# Reading a minibinder's interface with an F5/8 type C domain protein

The target is an F5/8 type C domain protein from Chloroflexi bacterium ADurb.Bin360: MTRTSSAVAQACSKVEISADGVTWTDIGSEATTVTLPKEVVTTGSVPVFDDDYHVTTSGKIAPITVTVSGVYTEEALEAFEQVLDVWEISGCGKRLDLRVTPRGGGVGQREITISPGVLVGLKPPDLSAADGGPALFEFDIFGNYTYAIATS

The starting design is a 93-residue minibinder: SLPSKREREEIFRAAVKYIKEIVRLAQDEDASEEAREAAEDLAQAIYNFLVEDTDETIRDLRRAYRVFRQLPEGRRLLREYGELGRALRLLDN

Co-folded model of the target and the binder:
């Protein structure tokens, strides 16, 4: 089997999840890929009565959906089981925060965080008798990025 | 009147299932500026509701829904995803 390492997610990056924004679980041993979409600032124009134009810019940033892929395991402290526990909560309890530290963690490094995040997708692994590689699952977190500098 | 607890659960479930389609419209360069703005406002209102279910977040969601459904792109999306369209109509009770 030929495999290029998902170096950003496993080799170089720290990936953490939290159901409460306080207790963070490192899922780097299972996470293979984190897809971080671009946030876009939406600008609006408001026409006025006169021939002169007045442009009012909205600074709103729409929430985005981040997809995390990881190795499927059935261990209680690993990614799939932690995410499944949140997925099975009804209603407003589907909170799942995501924090990514691209440089692997440490004081002074950039943390990219979605908190609060909402768990909006869980994909069970595809299973094939002909495929000898590890089974992979995916989950999706909905929210906005916050950019901070790690203090610990 | 505001949706009941059971109706809010239906709205919640449909919103979770289809939020990606709303975000996609908000980012669609071929859509009108009005449609992108309305989809963005709807996505924000959904996020606020999914994070915290209150009368306030429901009222904001209703307001964003009413704007969204008036646009051709909004009507098309709600028709294409009938489960979402049916759930969001509960805001109009």
């Amino acid at each position: 089997m030929t495999r290029t390492s998902s170096a950003v997610a496993q080799a170089c990056s720290k990936v953490e999840i939290s159901a409460d924004g306080v207790t963070w679980t490192d899922i780097g041993s299972e996470a293979t890929t984190v897809t971080l979409p671009k946030e876009v600032v939406t600008t609006g124009s408001v026409p006025v009565f006169d021939d002169d134009y007045h442009v009012t810019t909205s600074g709103k940033i729409a929430p985005i959906t981040v997809t995390v892929s990881g190795v499927y395991t059935e261990e209680a402290l690993e990614a799939f089981e932690q995410v499944l526990d949140v997925w099975e909560i009804s209603g407003c309890g589907k909170r799942l925060d995501l924090r990514v530290t691209p440089r692997g963690g440490g004081v002074g490094q950039r943390e990219i965080t979605i908190s609060p995040g909402v768990l909006v997708g869980l994909k069970p692994p595809d299973l094939s008798a002909a495929d000898g590689g590890p089974a992979l699952f995916e989950f999706d977190i909905f929210g906005n990025y916050t950019y901070a500098i790690a203090t610990s | 009147s505001l949706p009941s607890k059971r109706e809010r659960e239906e709205i919640f479930r449909a919103a979770v299932k289809y939020i990606k389609e709303i975000v996609r419209l908000a980012q669609d360069e071929d859509a009108s500026e009005e449609a992108r703005e309305a989809a963005e406002d709807l996505a924000q209102a959904i996020y606020n509701f999914l994070v915290e279910d209150t009368d306030e977040t429901i009222r904001d969601l209703r307001r964003a829904y009413r704007v969204f459904r008036q646009l051709p792109e909004g009507r098309r999306l709600l028709r294409e995803y009938g489960e979402l369209g049916r759930a969001l109509r509960l805001l109009d009770n």

The binder engages the site with helices 1 and 2. Target residues V118, V120 and F142 offer a hydrophobic surface on the strands, flanked by loops carrying T42, K60 to P63, G91 to K94, and P116.

All structures and outcomes here come from computational prediction of the interface, not from measurement. Each candidate carries swaps in the binder and faces the best design so far, the incumbent, which it replaces only if predicted to bind better.

## V16L

Would dropping V16L from the panel mean missing a better predicted binder?

Result: No, predicted binding declines. On helix 1, valine touches the target's W87 and V120. Leucine keeps V120 but trades W87 for K94, so its extra length may fit this hydrophobic spot less well.

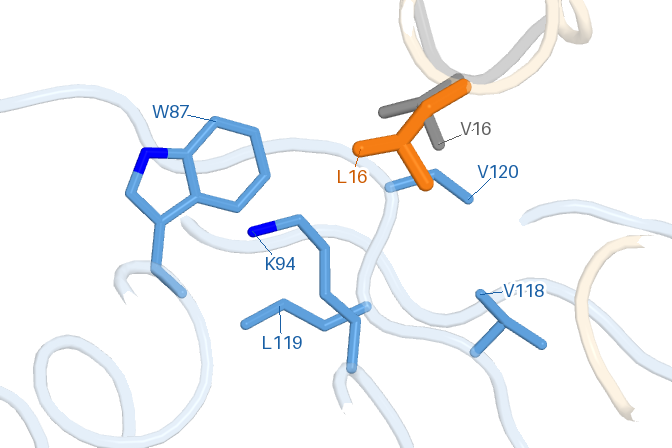
V16L near target W87, K94 and V120, with the old side chain gray, the new one orange and target residues blue. Only one of the repeated predictions is pictured each time, with dashes for its possible hydrogen bonds; some don't hold up in repeat predictions, and the text doesn't count them.

## K20A/L50H

Is K20A/L50H predicted to bind less well than the incumbent?

Result: Yes, less well. Alanine on helix 1 gives up lysine's contact with target T65 and its salt bridge to D140. Histidine on helix 2 still meets V118, but brings polar atoms to a hydrophobic surface. Either could be costly, and new contacts from binder F49 and D53 to target C92 do not compensate.

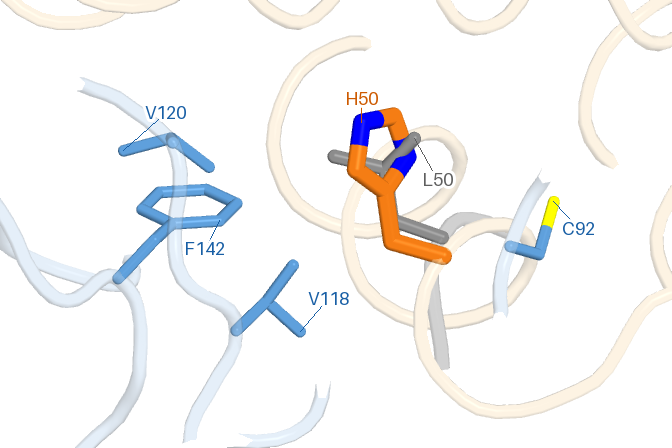
L50H beside target V118, V120 and F142.

## Y47L

Is Y47L an order we would regret, going by predicted binding?

Result: Not really; it is about unchanged, and the incumbent stays. This helix 2 tyrosine lies against target P63, V118, F142 and G143 and hydrogen-bonds to the P116 backbone. Leucine loses that bond and V118. New contacts from binder V23 to F142 and A43 to P63 may offset the loss.

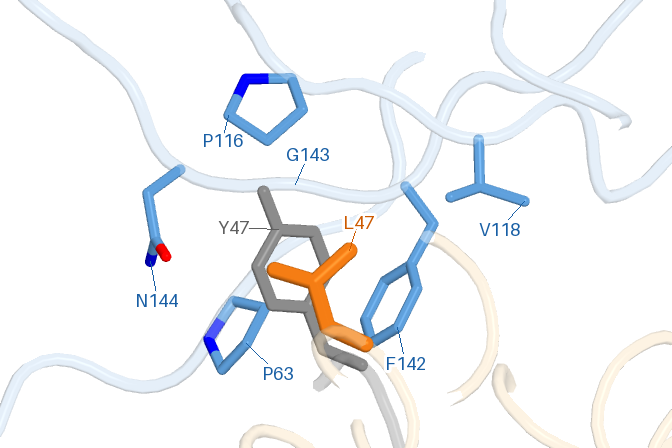
Y47L among target P63, P116, V118 and F142.

## F12R/V51L

If we skip F12R/V51L, do we miss a better predicted binder?

Result: Yes, it is predicted to bind better and becomes the incumbent. On helix 1, phenylalanine rests against target G91, C92 and K94, whereas arginine only grazes that loop. On helix 2, leucine keeps valine's contact with P116 and also reaches V118. Fuller hydrophobic coverage is a plausible explanation, but neither swap is tested alone.

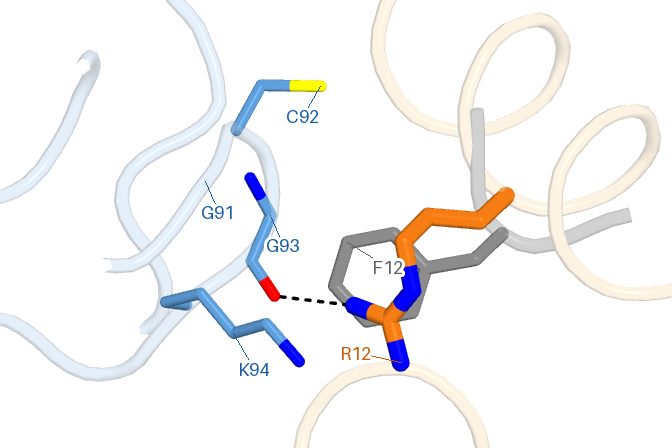
F12R beside the target loop from G91 to K94.

## Y47M

Does Y47M bind less well than the incumbent in the model?

Result: Yes, modelled binding weakens. Methionine touches target P63, P116, F142 and G143, but loses V118 and the hydrogen bond to P116. Leucine gave up the same things without penalty in the earlier design, so methionine's greater flexibility may matter too.

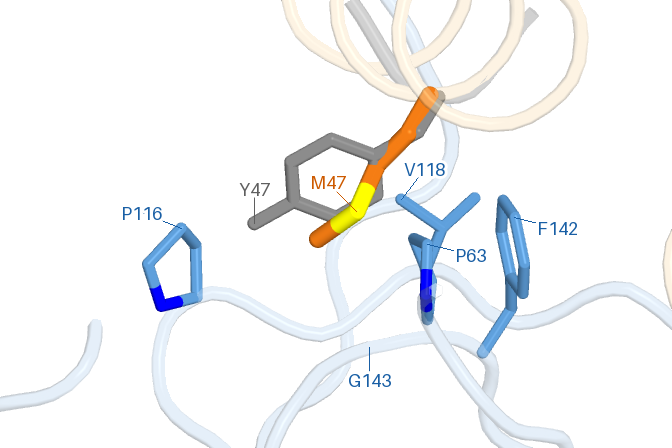
Y47M among target P63, P116, V118 and F142.

## E40Q

Would the predictions make us sorry to order E40Q?

Result: No, predicted binding improves, and E40Q joins the incumbent. On helix 2, glutamine retains glutamate's contacts with target K60 and A62 and adds hydrogen bonds to T42 and the K60 backbone. An amide can donate as well as accept hydrogen bonds, which probably suits this loop better than a carboxylate.

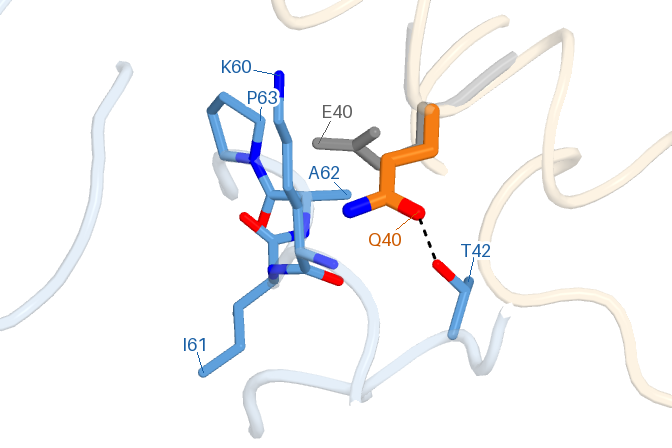
E40Q near target T42, K60 and A62.

## I46A

Suppose we cut I46A. Would we lose a better predicted binder?

Result: No, predicted binding falls sharply. This helix 2 isoleucine only brushes target F142, and alanine has no consistent contact. So small a change hardly explains the drop; isoleucine may instead support the binder's own helices.

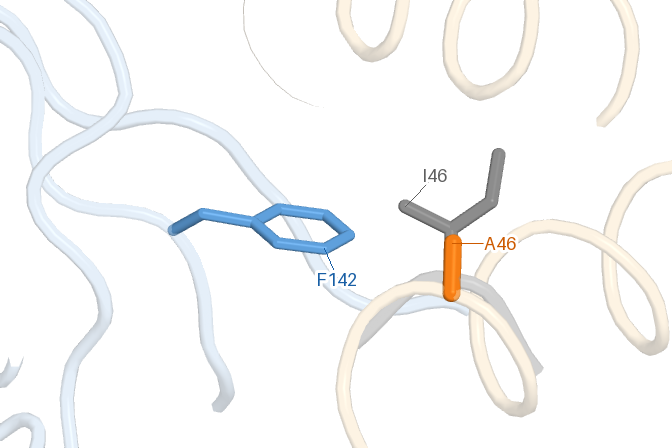
I46A near target F142.

## V16I/Q40L

Should we expect V16I/Q40L to bind less well than the incumbent?

Result: Yes, weaker binding is predicted. Isoleucine 16 keeps target V120 but loses W87 and C92. Leucine 40 touches T42, K60 and A62 but cannot make glutamine's hydrogen bonds. Binder R12 also loses a hydrogen bond to the G93 backbone. Both swaps shed contacts, so the blame cannot be assigned.

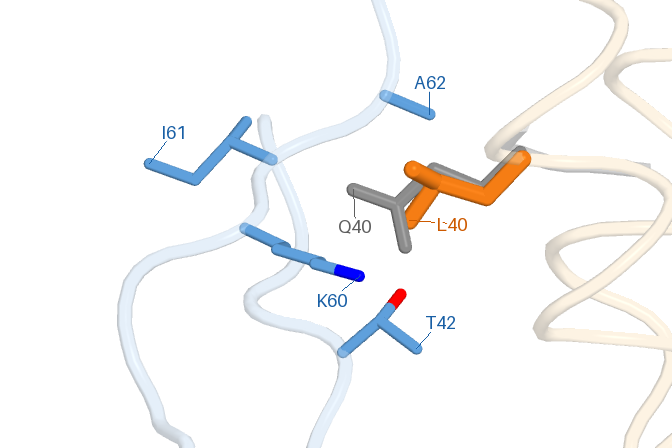
Q40L near target T42, K60 and A62.

## R13I

Is R13I a swap to regret, as far as computed binding goes?

Result: No, computed binding improves, giving a new incumbent. On helix 1, arginine just skims target C92, and isoleucine makes no lasting contact. Elsewhere, binder R12 gains G91, while E33 gains G44 and a hydrogen bond to the S45 backbone; R12's bond to G93 and some hydrophobic contacts disappear. The benefit seems indirect, perhaps from a shift in how the binder sits.

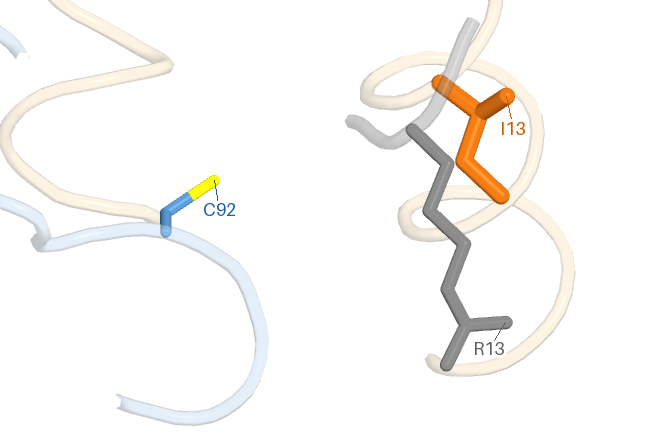
R13I near target C92.

## F49W

Would leaving out F49W cost us a better predicted binder?

Result: No, it is predicted to bind about the same, so phenylalanine stays. Both rings on helix 2 meet target C92. Binder L51 gains R95 while E33 loses G44. The larger ring apparently finds little more to cover.

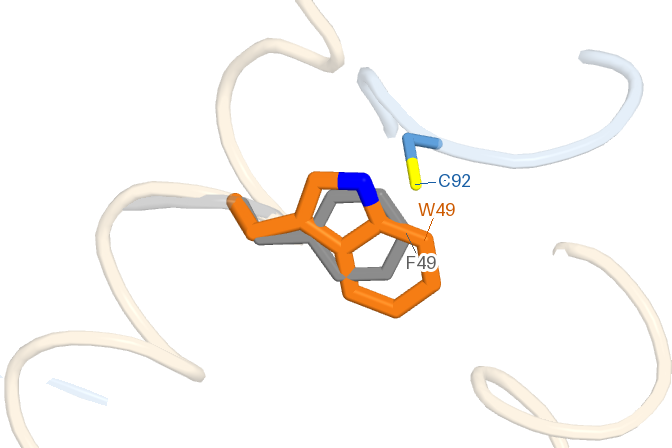
F49W beside target C92.

## Q40W/L50I

Is the modelled binding of Q40W/L50I weaker than the incumbent's?

Result: Yes, it is predicted to be far weaker. In the incumbent, Q40 nestles against target T42, K60 and A62, while L50 touches V118 and forms a backbone hydrogen bond with G93. The candidate cannot be placed reliably, so its contacts are unknown. Tryptophan's bulk or isoleucine's branching could each be disruptive.

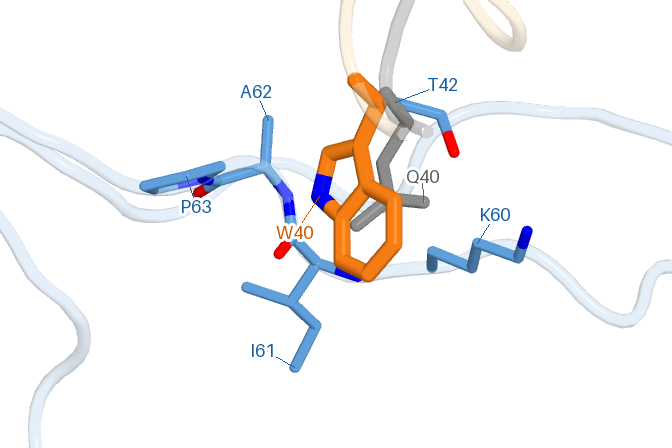
Q40W with target T42, K60 and A62.

## L50V

Would we regret L50V, judging by the prediction?

Result: Probably; predicted binding gets much worse. Valine still touches target V118 and G93, but the backbone hydrogen bond to G93 is gone, and binder R12 loses G91 and C92. A regained salt bridge from binder K20 to D140 does not rescue it. Valine is shorter and branches close to the backbone, which may unsettle helix 2 against this loop.

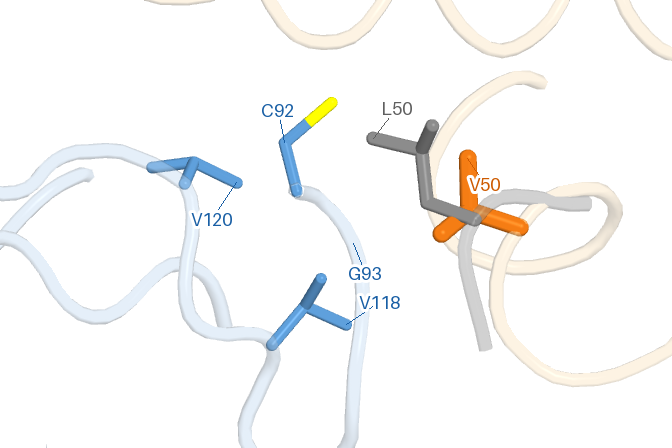
L50V near target G93 and V118.

## E33Q/Y47N

If E33Q/Y47N comes off the panel, does a better predicted binder go with it?

Result: No, predicted binding drops steeply. On helix 2, glutamine 33 loses glutamate's hydrogen bonds to target S45 and only skirts T42 to G44. Asparagine 47 keeps just F142 from tyrosine's broad footprint. A small polar group seems ill suited to that hydrophobic patch, though either swap may contribute.

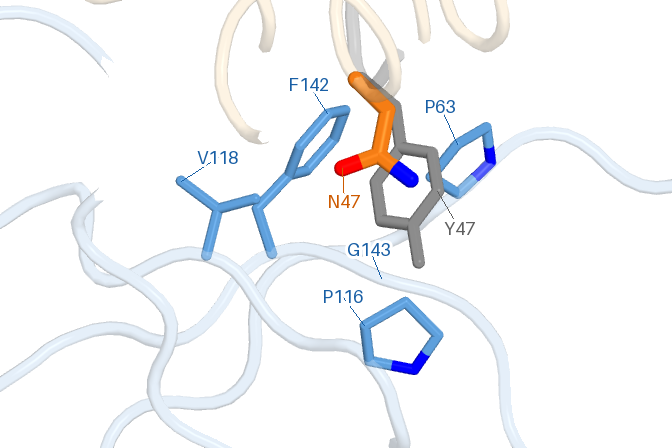
Y47N among target P63, P116, V118 and F142.

## A26L

Is A26L expected to bind less well than the incumbent?

Result: Yes, much less well. On helix 1, alanine lies just within reach of target T42 and A62. Leucine presses against A62, while binder Q27 loses V40 and E33 loses G44 and its bond to the S45 backbone. The added bulk may lever this end of the binder away.

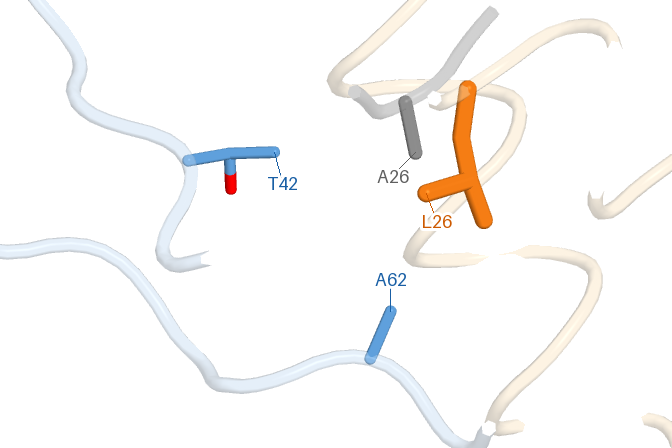
A26L beside target T42 and A62.

## I19L/D53E

On predicted binding, is I19L/D53E an order to regret?

Result: Probably; the prediction is far worse. Leucine on helix 1 keeps target F142 and adds V120. Glutamate, in the loop after helix 2, loses aspartate's contact with C92. Binder R12, F49 and L50 also lose interactions with G91 to G93. Loosening along that target loop may explain the drop, but which swap causes it is unresolved.

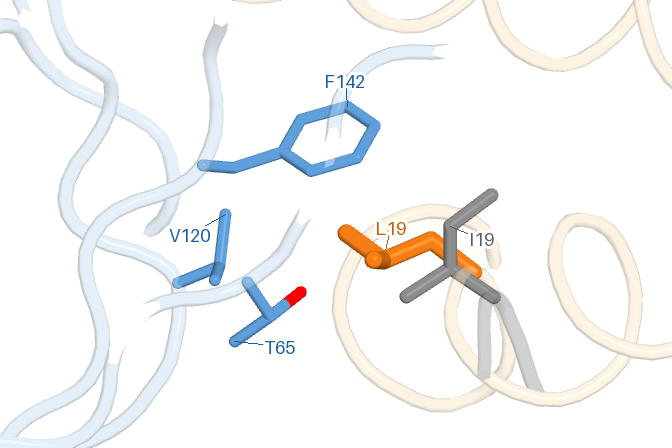
I19L near target T65, V120 and F142.

## R12N/L50M

Would passing over R12N/L50M mean missing stronger predicted binding?

Result: No, predicted binding declines. Asparagine avoids arginine's like-charge approach to target K94 and keeps C92, but loses G91. Methionine retains V118 and the backbone bond to G93, and adds V120. Lost reach at 12 or added flexibility at 50 might outweigh those gains.

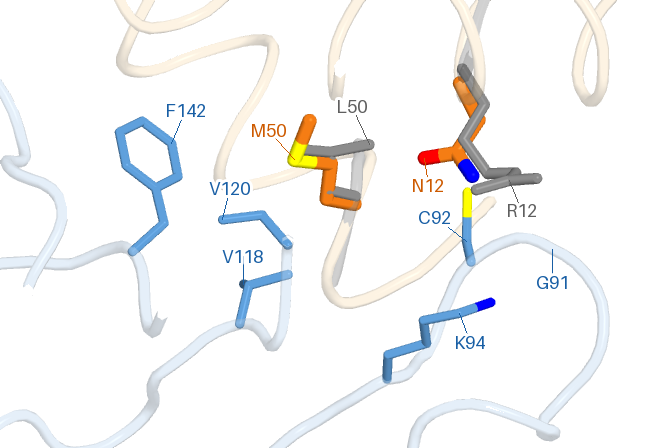
R12N/L50M near target G91, C92, K94, V118 and V120.

## R12E/D53I

Does R12E/D53I fall short of the incumbent in computed binding?

Result: Yes, far short in the model. Glutamate might seem a natural partner for target K94, yet it forms no salt bridge and only grazes G91 to G93. Isoleucine 53 loses C92, and binder Q27 and E33 lose contacts at the far end. The whole binder may shift, with neither swap singled out.

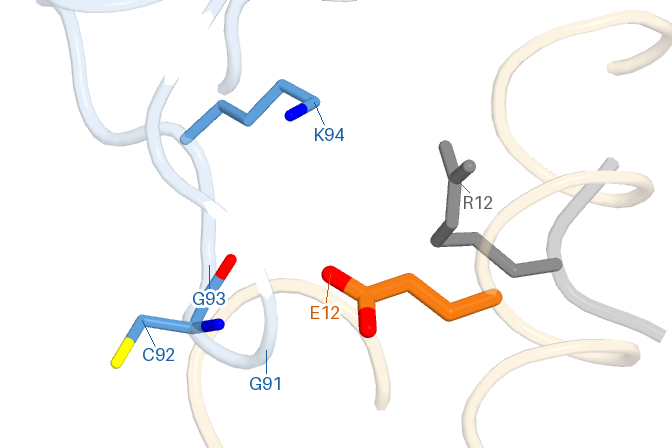
R12E beside the target loop from G91 to K94.

## E33Q/E37P

Would ordering E33Q/E37P bring regret over predicted binding?

Result: Not really; it is about unchanged, and the incumbent stays. Glutamine 33 keeps target G44 and bonds to S45 only backbone to backbone. Proline 37, also on helix 2, exchanges a salt bridge with K60 for contact with T42 and G44. Since E33Q is tolerated here, Y47N looks the likelier cause of the earlier drop, although proline could be compensating.

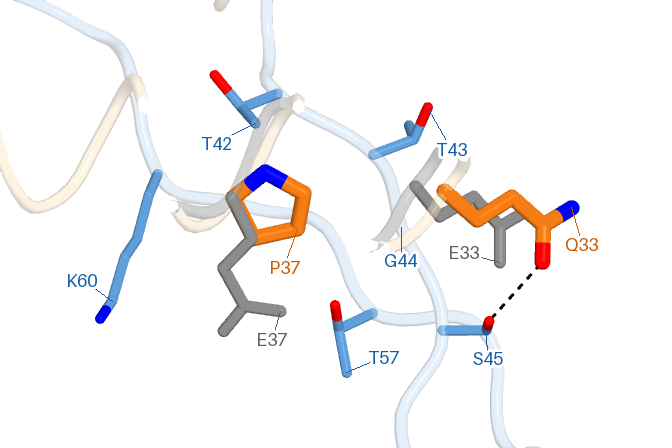
E33Q/E37P near target T42, G44, S45 and K60.

## What this target wants

The best design carries F12R/R13I/E40Q/V51L and is predicted to bind far better than the start, with a confidently modelled interface: SLPSKREREEIRIAAVKYIKEIVRLAQDEDASEEAREAAQDLAQAIYNFLLEDTDETIRDLRRAYRVFRQLPEGRRLLREYGELGRALRLLDN

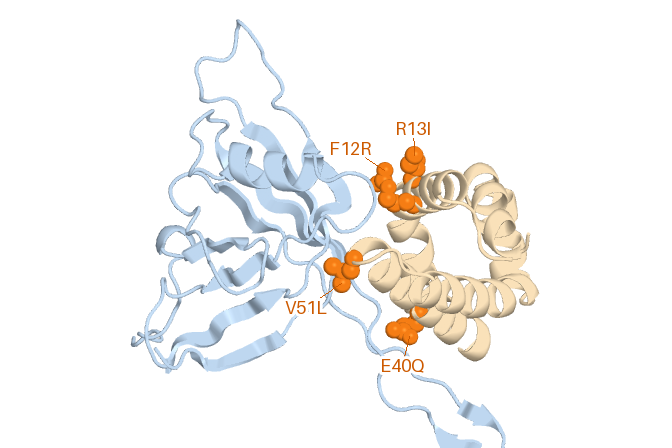
The final complex, with the target pale blue, the binder pale orange and side chains changed from the start as orange spheres.

The predictions favor a hydrophobic center, with binder V16 on target V120, I19 on F142, L50 on V118, and L51 on P116 and V118. Position 47 suits tyrosine, with leucine tolerated in the starting design. I46 matters despite scant contact, and isoleucine beats arginine at 13, apparently indirectly.

At the edges, they favor glutamine over glutamate at 40, against target T42, K60 and A62, and a small alanine at 26. Binder E33 bonds to S45, and E37 and D41 pair with K60, though 33 and 37 tolerate a joint change. Binder R12, F49, D53 and the L50 backbone hold the target's G91 to G93 loop.

The predictions argue against leucine at 16 or 26, alanine at 46, methionine at 47 and valine at 50. More tentatively, since the evidence comes from paired swaps, they discourage a small polar residue at 47, large hydrophobic residues at 40, and replacing D53.